Mutating a minibinder against a Clp protease subunit

The target was the ATP-dependent Clp protease proteolytic subunit from Planctopirus limnophila.

Target sequence: MKDELKNLGSDVTEVVIRINSVGGYVGEASAIYQLLKEHPANIHVKIDGEAISCASWIAMAGDKITIAEHGLMMVHDPSTWISGTADDLRKEAEVLDSYKEVIAGIYAARSGTDVEDVKKMMSDETWMTATQAKDKGFVDEISANKSKPEATNFKAVHIANWQMENIRRRQQLIEAANA

Starting minibinder sequence: SSKGRTLELWLNLDRDTGEAELDGEDIIAVVIPNEDTATIYYKDGDEVKAITMPRSEYSLADFIAFVFDYTAQ

Folding the sequences together gives this model.
Amino acid sequence: MKDELKNLGSDVTEVVIRINSVGGYVGEASAIYQLLKEHPANIHVKIDGEAISCASWIAMAGDKITIAEHGLMMVHDPSTWISGTADDLRKEAEVLDSYKEVIAGIYAARSGTDVEDVKKMMSDETWMTATQAKDKGFVDEISANKSKPEATNFKAVHIANWQMENIRRRQQLIEAANA
Amino acid sequence: SSKGRTLELWLNLDRDTGEAELDGEDIIAVVIPNEDTATIYYKDGDEVKAITMPRSEYSLADFIAFVFDYTAQ
């Protein structure tokens, strides 16, 4: 494991979560939400573009939630892909119903919206502009749309080149495994 | 410095930037999960270093938990 991570040190006072996502796996999203809620630092969620599906309720873990002026948020029912017997499908439906109760509670607690109204928004797959999300209490502030961020002194360098090198390495490993 | 220390996590971002500047006084690291990897860019003195880990061994949640074990104290 990376002894280098010990040198990051303790005393992280703020965790900034940047989101531009169309969602993901519901179970993994639940674990991420819980980790954020348990971290002792202040959690600032910045929605840089989209917070769709699981990304939108992960965002609810923020102590402060900001959304880009042109950003979008969407809330909908949890869903999954499954094949199996009728019993398998019925069991998964019950799991999804349980996730819906938890997720609706998260949105309702954050926004102050009645939980049944939230459930209807989820069933309707409600899309919100930044202004609508703020007005409904899902986010706290709207960030001005700027051509260059002024509040961050941190940019990703080498990301594009690093991604291409990692893609090439993965392709080489796949080819070696198939030889 | 004894100032606040900021950990930044990018969740499911489509990144078009080819640069990272770790010159913010309070930012100590940026975590960038990709489809198959996760990379931590961090300051070591005046240098920026990177650690890349395959996500085939870690889910995103596992990776975040691992980073939080080092930063939540």
């Amino acid at each position: 494991m990376k002894d280098e991570l010990k040198n990051l040190g303790s005393d992280v006072t703020e965790v900034v979560i940047r989101i531009n996502s169309v969602g993901g796996y519901v179970g993994e999203a639940s674990a991420i939400y819980q980790l954020l809620k348990e971290h002792p630092a202040n959690i600032h969620v910045k929605i840089d573009g989209e917070a769709i599906s699981c990304a939108s309720w992960i965002a609810m873990a923020g102590d402060k939630i900001t959304i880009a002026e042109h950003g979008l948020m969407m809330v909908h029912d949890p869903s999954t892909w499954i094949s199996g017997t009728a019993d398998d499908l019925r069991k998964e439906a019950e799991v999804l119903d349980s996730y819906k109760e938890v997720i609706a509670g998260i949105y309702a607690a954050r926004s102050g919206t009645d939980v049944e109204d939230v459930k209807k928004m989820m069933s309707d797959e409600t899309w919100m502009t930044a202004t609508q999300a703020k007005d409904k209490g899902f986010v706290d502030e709207i960030s001005a749309n700027k051509s260059k961020p002024e509040a961050t002194n941190f940019k990703a360098v080498h990301i594009a080149n690093w991604q291409m090198e990692n893609i090439r390495r993965r392709q080489q490993l796949i080819e070696a495994a198939n030889a | 410095s004894s100032k606040g220390r900021t950990l930044e996590l990018w969740l499911n971002l489509d990144r078009d930037t080819g640069e990272a500047e770790l010159d913010g006084e309070d930012i100590i690291a940026v975590v960038i999960p990709n489809e198959d990897t996760a990379t931590i860019y961090y300051k070591d003195g005046d240098e920026v270093k990177a650690i890349t880990m395959p996500r085939s061994e870690y889910s995103l949640a596992d990776f975040i938990a691992f980073v939080f074990d080092y930063t939540a104290q």

All structures and effects on binding described here were computed, and none has been tested by experiment.

The first round applied p.Ala65Asp to the starting binder, and predicted binding was essentially unchanged. Ala65, in the binder's helix, had rested against target Leu35, whereas the charged aspartate found no lasting partner. The binder shifted, losing the backbone hydrogen bonds from its Leu60 and Ala61 to target Glu28, while its Leu11 and Leu13 reached target Ile58 and Gly23. These changes may have offset each other. The starting design remained the baseline.

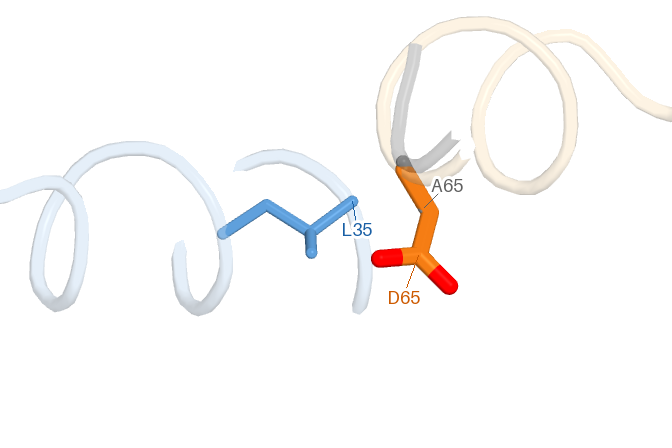
The p.Ala65Asp site beside target Leu35, with the old side chain in gray, the new one in orange and target residues in blue. In every panel, a dashed line is a polar contact in that particular model; the discussion ignores those that don't recur across predictions.

Round two combined p.Ala20Tyr, in the binder's second strand, with p.Gly24Leu, in a loop. The predicted loss was large, and the pair was dropped. Neither original residue had a stable target contact, and the variant could not be placed reliably. Bulky replacements for such small residues may have disturbed the binder's fold.

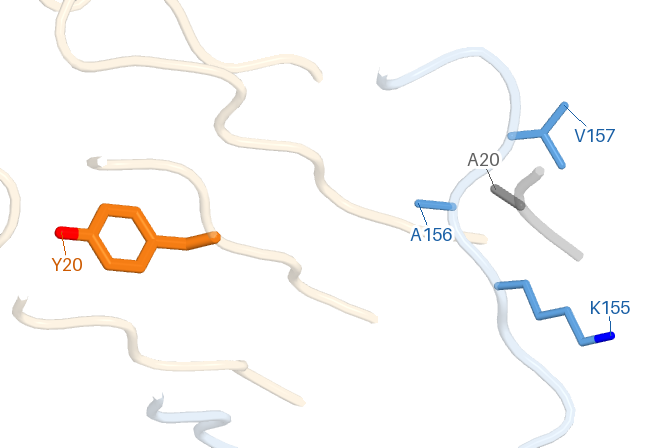
The p.Ala20Tyr variant laid onto the earlier pose, with target Lys155, Ala156 and Val157.

With p.Leu9Phe and p.Tyr41Ile in round three, predicted binding stayed about level. Leu9, in the binder's first strand, had formed backbone hydrogen bonds with target Val16 and Arg18 and leaned on Ile17. Phenylalanine preserved these and added Val15. In the fourth strand, Tyr41 had only grazed target Phe154, while isoleucine met Trp162 in a different pose. The new hydrophobic contacts brought no net advantage, and the baseline stood.

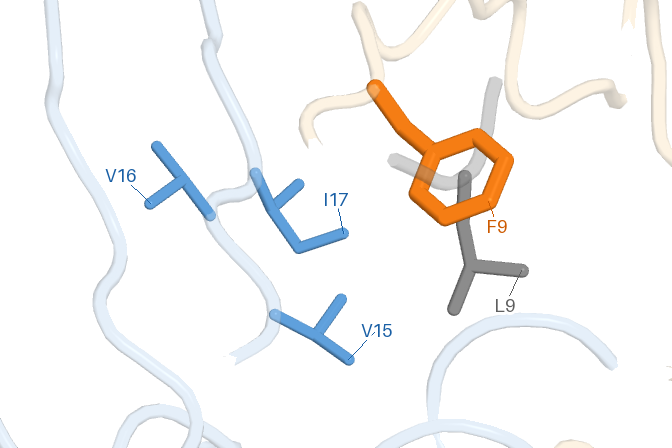
The p.Leu9Phe site with target Val15, Val16 and Ile17.

Round four introduced p.Ser2His and p.Tyr58Glu in loops and p.Asp69Glu in the helix, for a large predicted gain. None of these positions held a steady target contact before or after. The pose shifted, and target Leu8 exchanged binder Thr71 for Ala29 as its partner. The contacts do not explain so large an effect, and no single mutation can be credited. This variant became the baseline.

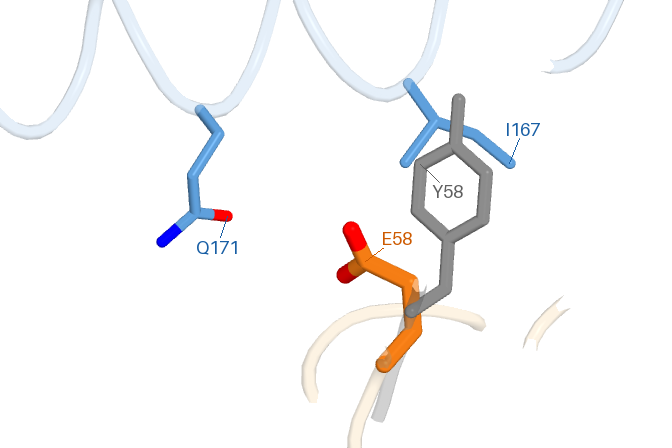
The p.Tyr58Glu site, with the old binder laid onto the new pose near target Ile167 and Gln171.

In round five, p.Leu60Asp sharply reduced predicted binding and was discarded. Binder Leu60 had hydrogen-bonded through its backbone to target Glu28 and set its side chain against Ile32. With aspartate, no reliable pose emerged. A polar side chain probably could not replace the hydrophobic contact, and a negative charge near Glu28 may have added to the cost.

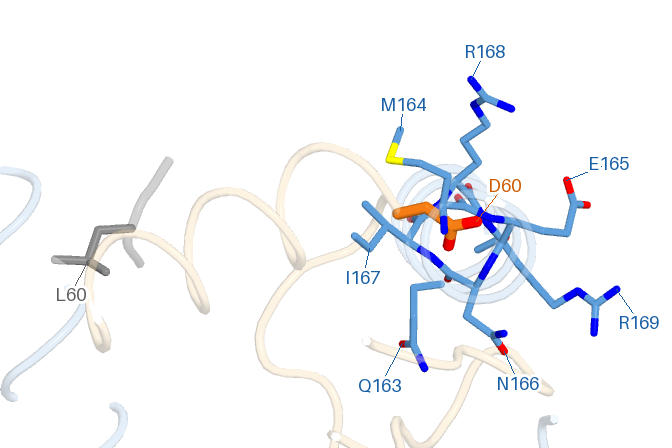
The p.Leu60Asp variant laid onto the earlier pose, with target residues Gln163 through Arg169.

Round six paired the helix mutations p.Leu60His and p.Phe68Leu. A large predicted loss followed, leaving the baseline in place. His60 kept neither the Glu28 bond nor the Ile32 contact, and binder Ala61 also let go of Glu28. Leu68 still touched target Leu35, Leu36 and His39, but missed Val15, which phenylalanine had reached. Either mutation could have contributed, although both substitutions for Leu60 suggested a need for a hydrophobic residue there.

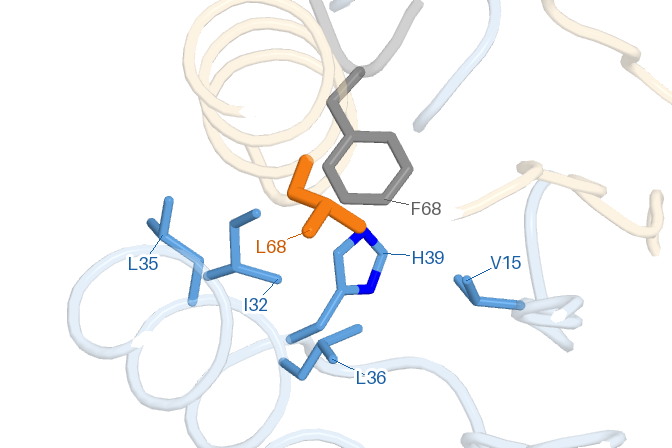
The p.Phe68Leu site with target Val15, Ile32, Leu35, Leu36 and His39.

Next came p.Arg15Gln, which left predicted binding effectively unchanged. This binder loop arginine had only brushed target Asn20, and glutamine made no persistent contact in a shifted pose. The positive charge seemed to contribute little, and the mutation was not retained.

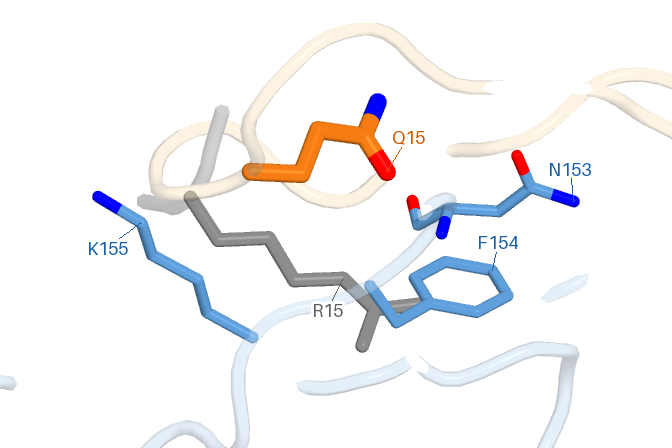
The p.Arg15Gln site, with the old binder laid onto the new pose near target Asn153, Phe154 and Lys155.

Round eight brought p.Leu9Tyr and p.Ile40Met, and predicted binding was greatly reduced. Like phenylalanine earlier, Tyr9 kept the backbone pairing and lay against target Val15 and Ile17. Position 40, in the binder's fourth strand, had no steady target contact with either residue. The pose differed, but the local contacts gave no clear explanation. Burying a tyrosine hydroxyl or repacking the binder could each have been costly. Both mutations were set aside.

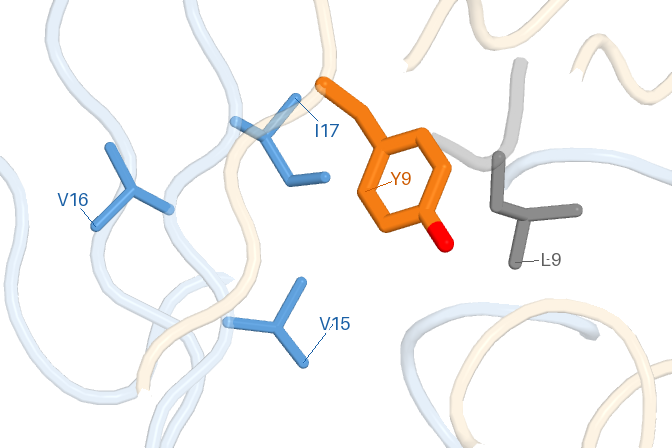
The p.Leu9Tyr site, with the old binder laid onto the new pose beside target Val15, Val16 and Ile17.

The ninth round's p.Arg5Ile produced a large predicted loss and was rejected. Arg5, in the binder's first strand, had lain against target Asp11 and paired its backbone with Thr13 and Glu14. Isoleucine retained these contacts and added Val12, but a further hydrogen bond to Thr13 disappeared, as did binder Thr71's contact with Val12. Arginine's positive charge may suit this acidic stretch, although no salt bridge was seen.

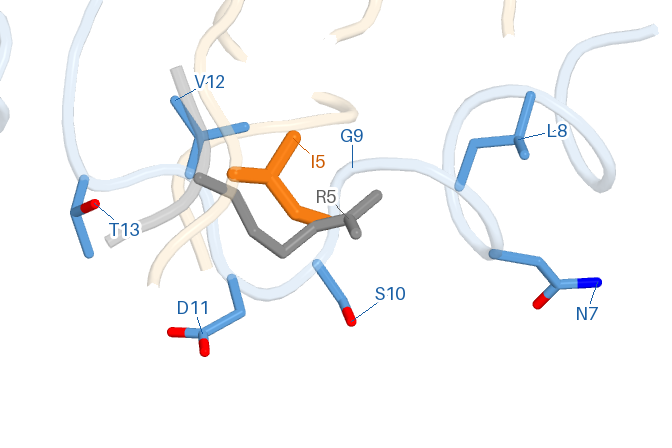
The p.Arg5Ile site with target residues Asn7 through Thr13.

Round ten made p.Thr39Val in the binder's fourth strand. Predicted binding was much reduced, so threonine stayed. Neither residue engaged the target, yet the pose moved: binder Ala29 left target Leu8, and binder Arg5 traded a hydrogen bond to Thr13 for one to Asp11. Valine resembles threonine in shape but lacks its hydroxyl, so an effect within the binder is possible. The contacts alone do not account for the loss.

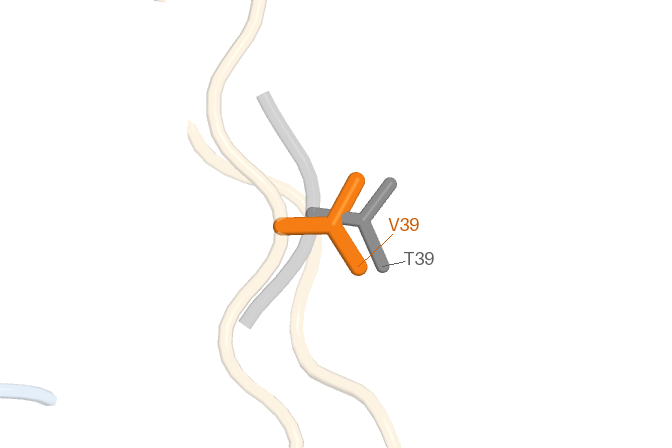
The p.Thr39Val site, with no target residue close enough to be drawn.

Round eleven combined p.Leu9Met, p.Asp16Gln and p.Asp26Glu, in the binder's first, second and third strands. The result was a large predicted loss, and the set was dropped. Leu9 had been part of the strand pairing, while neither aspartate had a regular target partner. Flexible methionine may have fitted less well against target Ile17, but without a trustworthy pose the cause remained open.

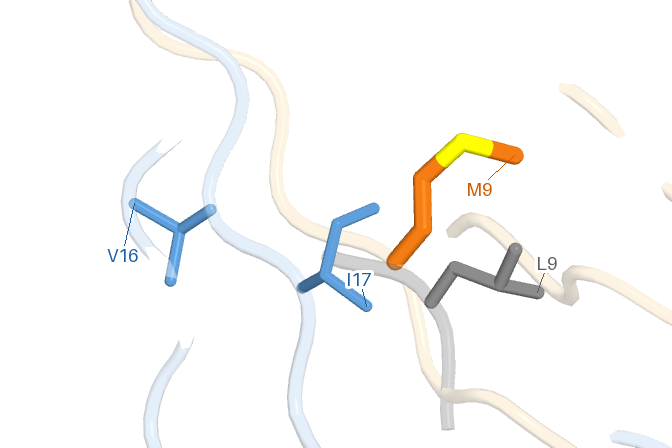
The p.Leu9Met site with target Val16 and Ile17.

In round twelve, p.Arg5Pro was joined by p.Asp23Thr in a loop and p.Pro54Ala in the fifth strand. Predicted binding fell steeply, and the baseline was kept. Pro5 still touched target Asp11 but lost the backbone bonds to Thr13 and Glu14. Proline has no amide hydrogen to donate and fits poorly in a paired strand, making it a plausible cause. The other two positions stayed out of steady contact, though their effects were not separated.

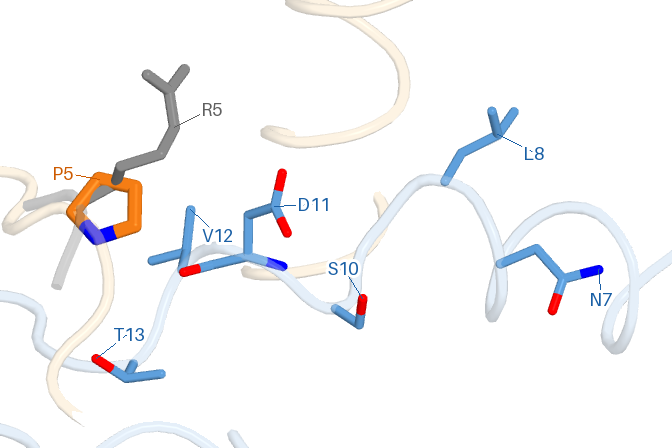
The p.Arg5Pro site with target Asn7, Leu8, Ser10, Asp11, Val12 and Thr13.

Round thirteen tried p.Arg5Asp, p.Asp14Leu and p.Phe68Trp, which together gave a large predicted loss. No dependable pose was found, and none was adopted. Each could have done harm. Aspartate brought a negative charge toward target Asp11, leucine removed the loop side chain that had hydrogen-bonded to the backbone of target Val22, and tryptophan may have crowded the site around target Leu35 and Leu36.

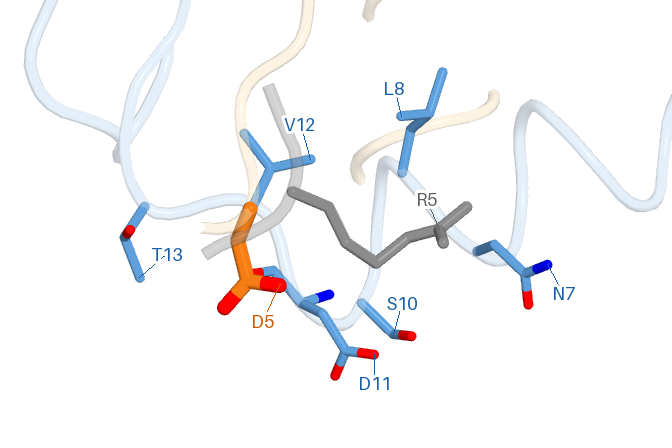
The p.Arg5Asp site with target Asn7, Leu8, Ser10, Asp11, Val12 and Thr13.

On its own in round fourteen, p.Asp14Val reduced predicted binding. Binder Asp14 had nestled against target Ser21 and Val22 and bonded to the Val22 backbone. Valine, whose side chain cannot form hydrogen bonds, gave up these contacts and merely skimmed target Thr152 in a shifted pose. The position appeared to need a hydrogen-bond acceptor, and the baseline stood.

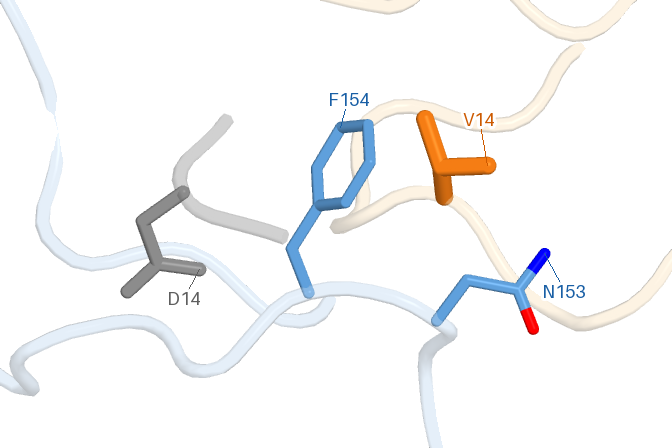
The p.Asp14Val site, with the old binder laid onto the new pose near target Asn153 and Phe154.

Round fifteen paired p.Asp14Glu with p.Asp26Glu, and predicted binding improved. In a different pose, the longer Glu14 kept aspartate's contacts with target Ser21 and Val22 and added a hydrogen bond to Ser21. Position 26 still had no steady target partner. The extra reach at position 14 is an appealing explanation, but it was not tested alone. Both mutations entered the baseline.

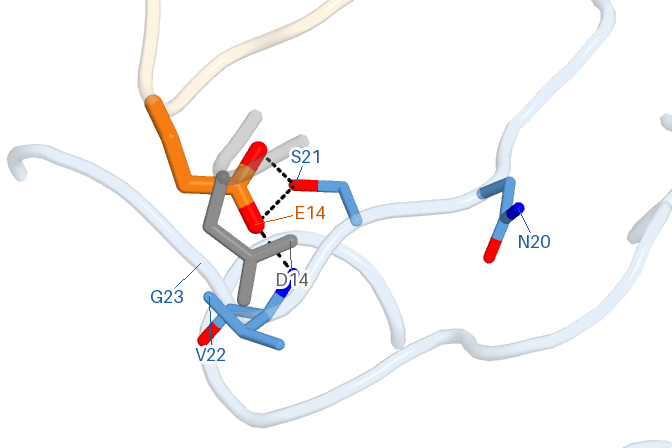
The p.Asp14Glu site with target Asn20, Ser21, Val22 and Gly23.

Round sixteen applied p.Asp16Gln alone and yielded a predicted gain. In the current pose, binder Asp16 sat close to target Glu28, a like charge. Neutral glutamine instead hydrogen-bonded to Glu28 and lay against Tyr25, apparently turning repulsion into attraction. Nearby, binder Leu11 gained contact with target Ile17, and the backbones of Leu13 and Glu14 bonded to target Ser21 and Gly23. The mutation was carried forward. It had also been in round eleven, showing that a loss for a group need not apply to each member on another baseline.

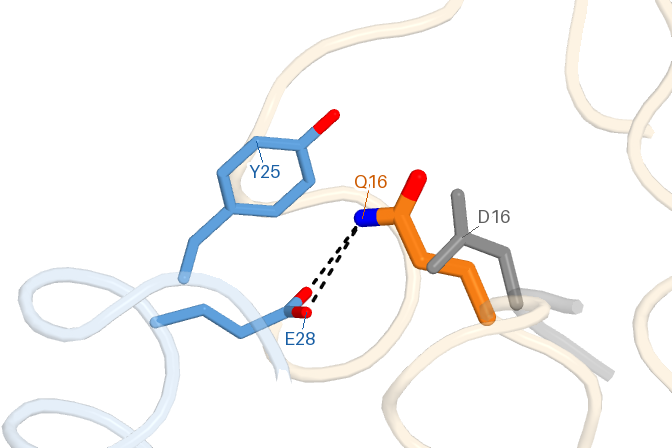
The p.Asp16Gln site with target Tyr25 and Glu28.

With p.Glu8Gly and p.Ile64Leu in round seventeen, predicted binding was reduced. Glu8, in the binder's first strand, had formed a salt bridge with target Arg18 and touched Val16 and Arg18. Glycine kept only a faint contact with Val16, and the binder's loop loosened at target Ser21. In the helix, Leu64 retained isoleucine's contacts with target Ile32 and Leu35 and added Leu36. The missing salt bridge and glycine's poor fit in strands are likely causes, though neither mutation was isolated. Both were dropped.

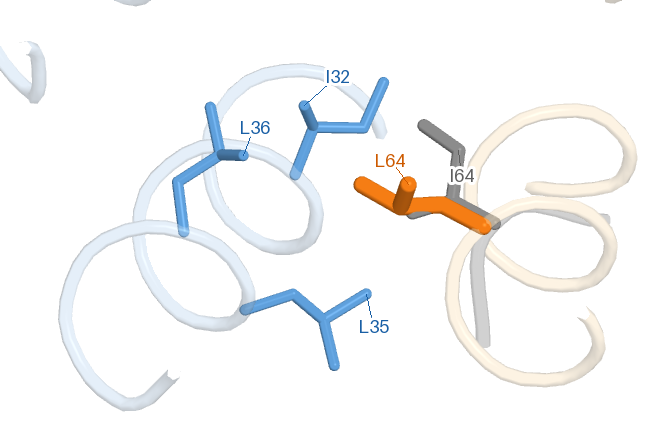
The p.Ile64Leu site with target Ile32, Leu35 and Leu36.

The best design was the round sixteen baseline, carrying p.Ser2His, p.Asp14Glu, p.Asp16Gln, p.Asp26Glu, p.Tyr58Glu and p.Asp69Glu. Its predicted binding was greatly improved over the start, and its interface was modeled with confidence.

Final minibinder sequence: SHKGRTLELWLNLERQTGEAELDGEEIIAVVIPNEDTATIYYKDGDEVKAITMPRSEESLADFIAFVFEYTAQ

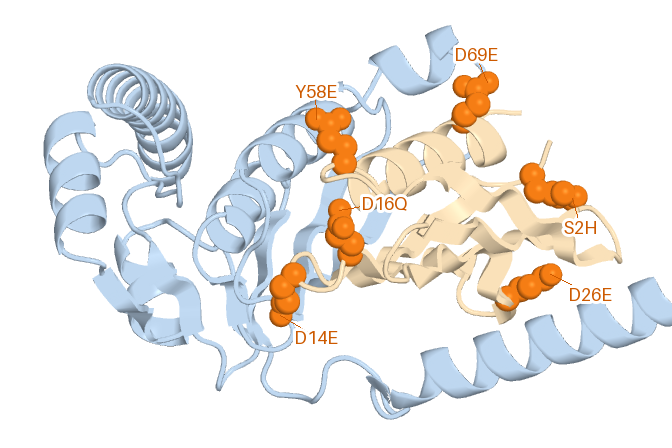
The final complex, with the target in pale blue, the binder in pale orange and side chains that differ from the start as orange spheres.

The predictions favor a binder whose first strand, from position 5 to 11, pairs its backbone with the target's stretch from Asp11 to Arg18. They favor arginine at 5 near target Asp11, glutamate at 8 opposite Arg18, and leucine or possibly phenylalanine at 9 against Ile17. Beyond that strand, they favor a carboxylate at 14 for target Ser21 and Val22, and a neutral hydrogen-bond donor such as glutamine at 16 for Glu28.

On the helix, the models favor hydrophobic Leu60, Ile64 and Phe68 over the target patch around Ile32, Leu35 and Leu36, with the helix's opening backbone bonded to Glu28. In the final model, binder Ile27, Val30, Ile32, Tyr41, Lys43 and Val48 also covered the target helix bearing His158, Ile159 and Trp162, a surface that was little tested.

The predictions argue against proline or glycine in the pairing strand, acidic side chains near target Glu28, polar residues at 60 and hydrophobic ones at 14. They also call for care away from the interface, since replacing Thr39 brought a large predicted loss even though it had no target contact.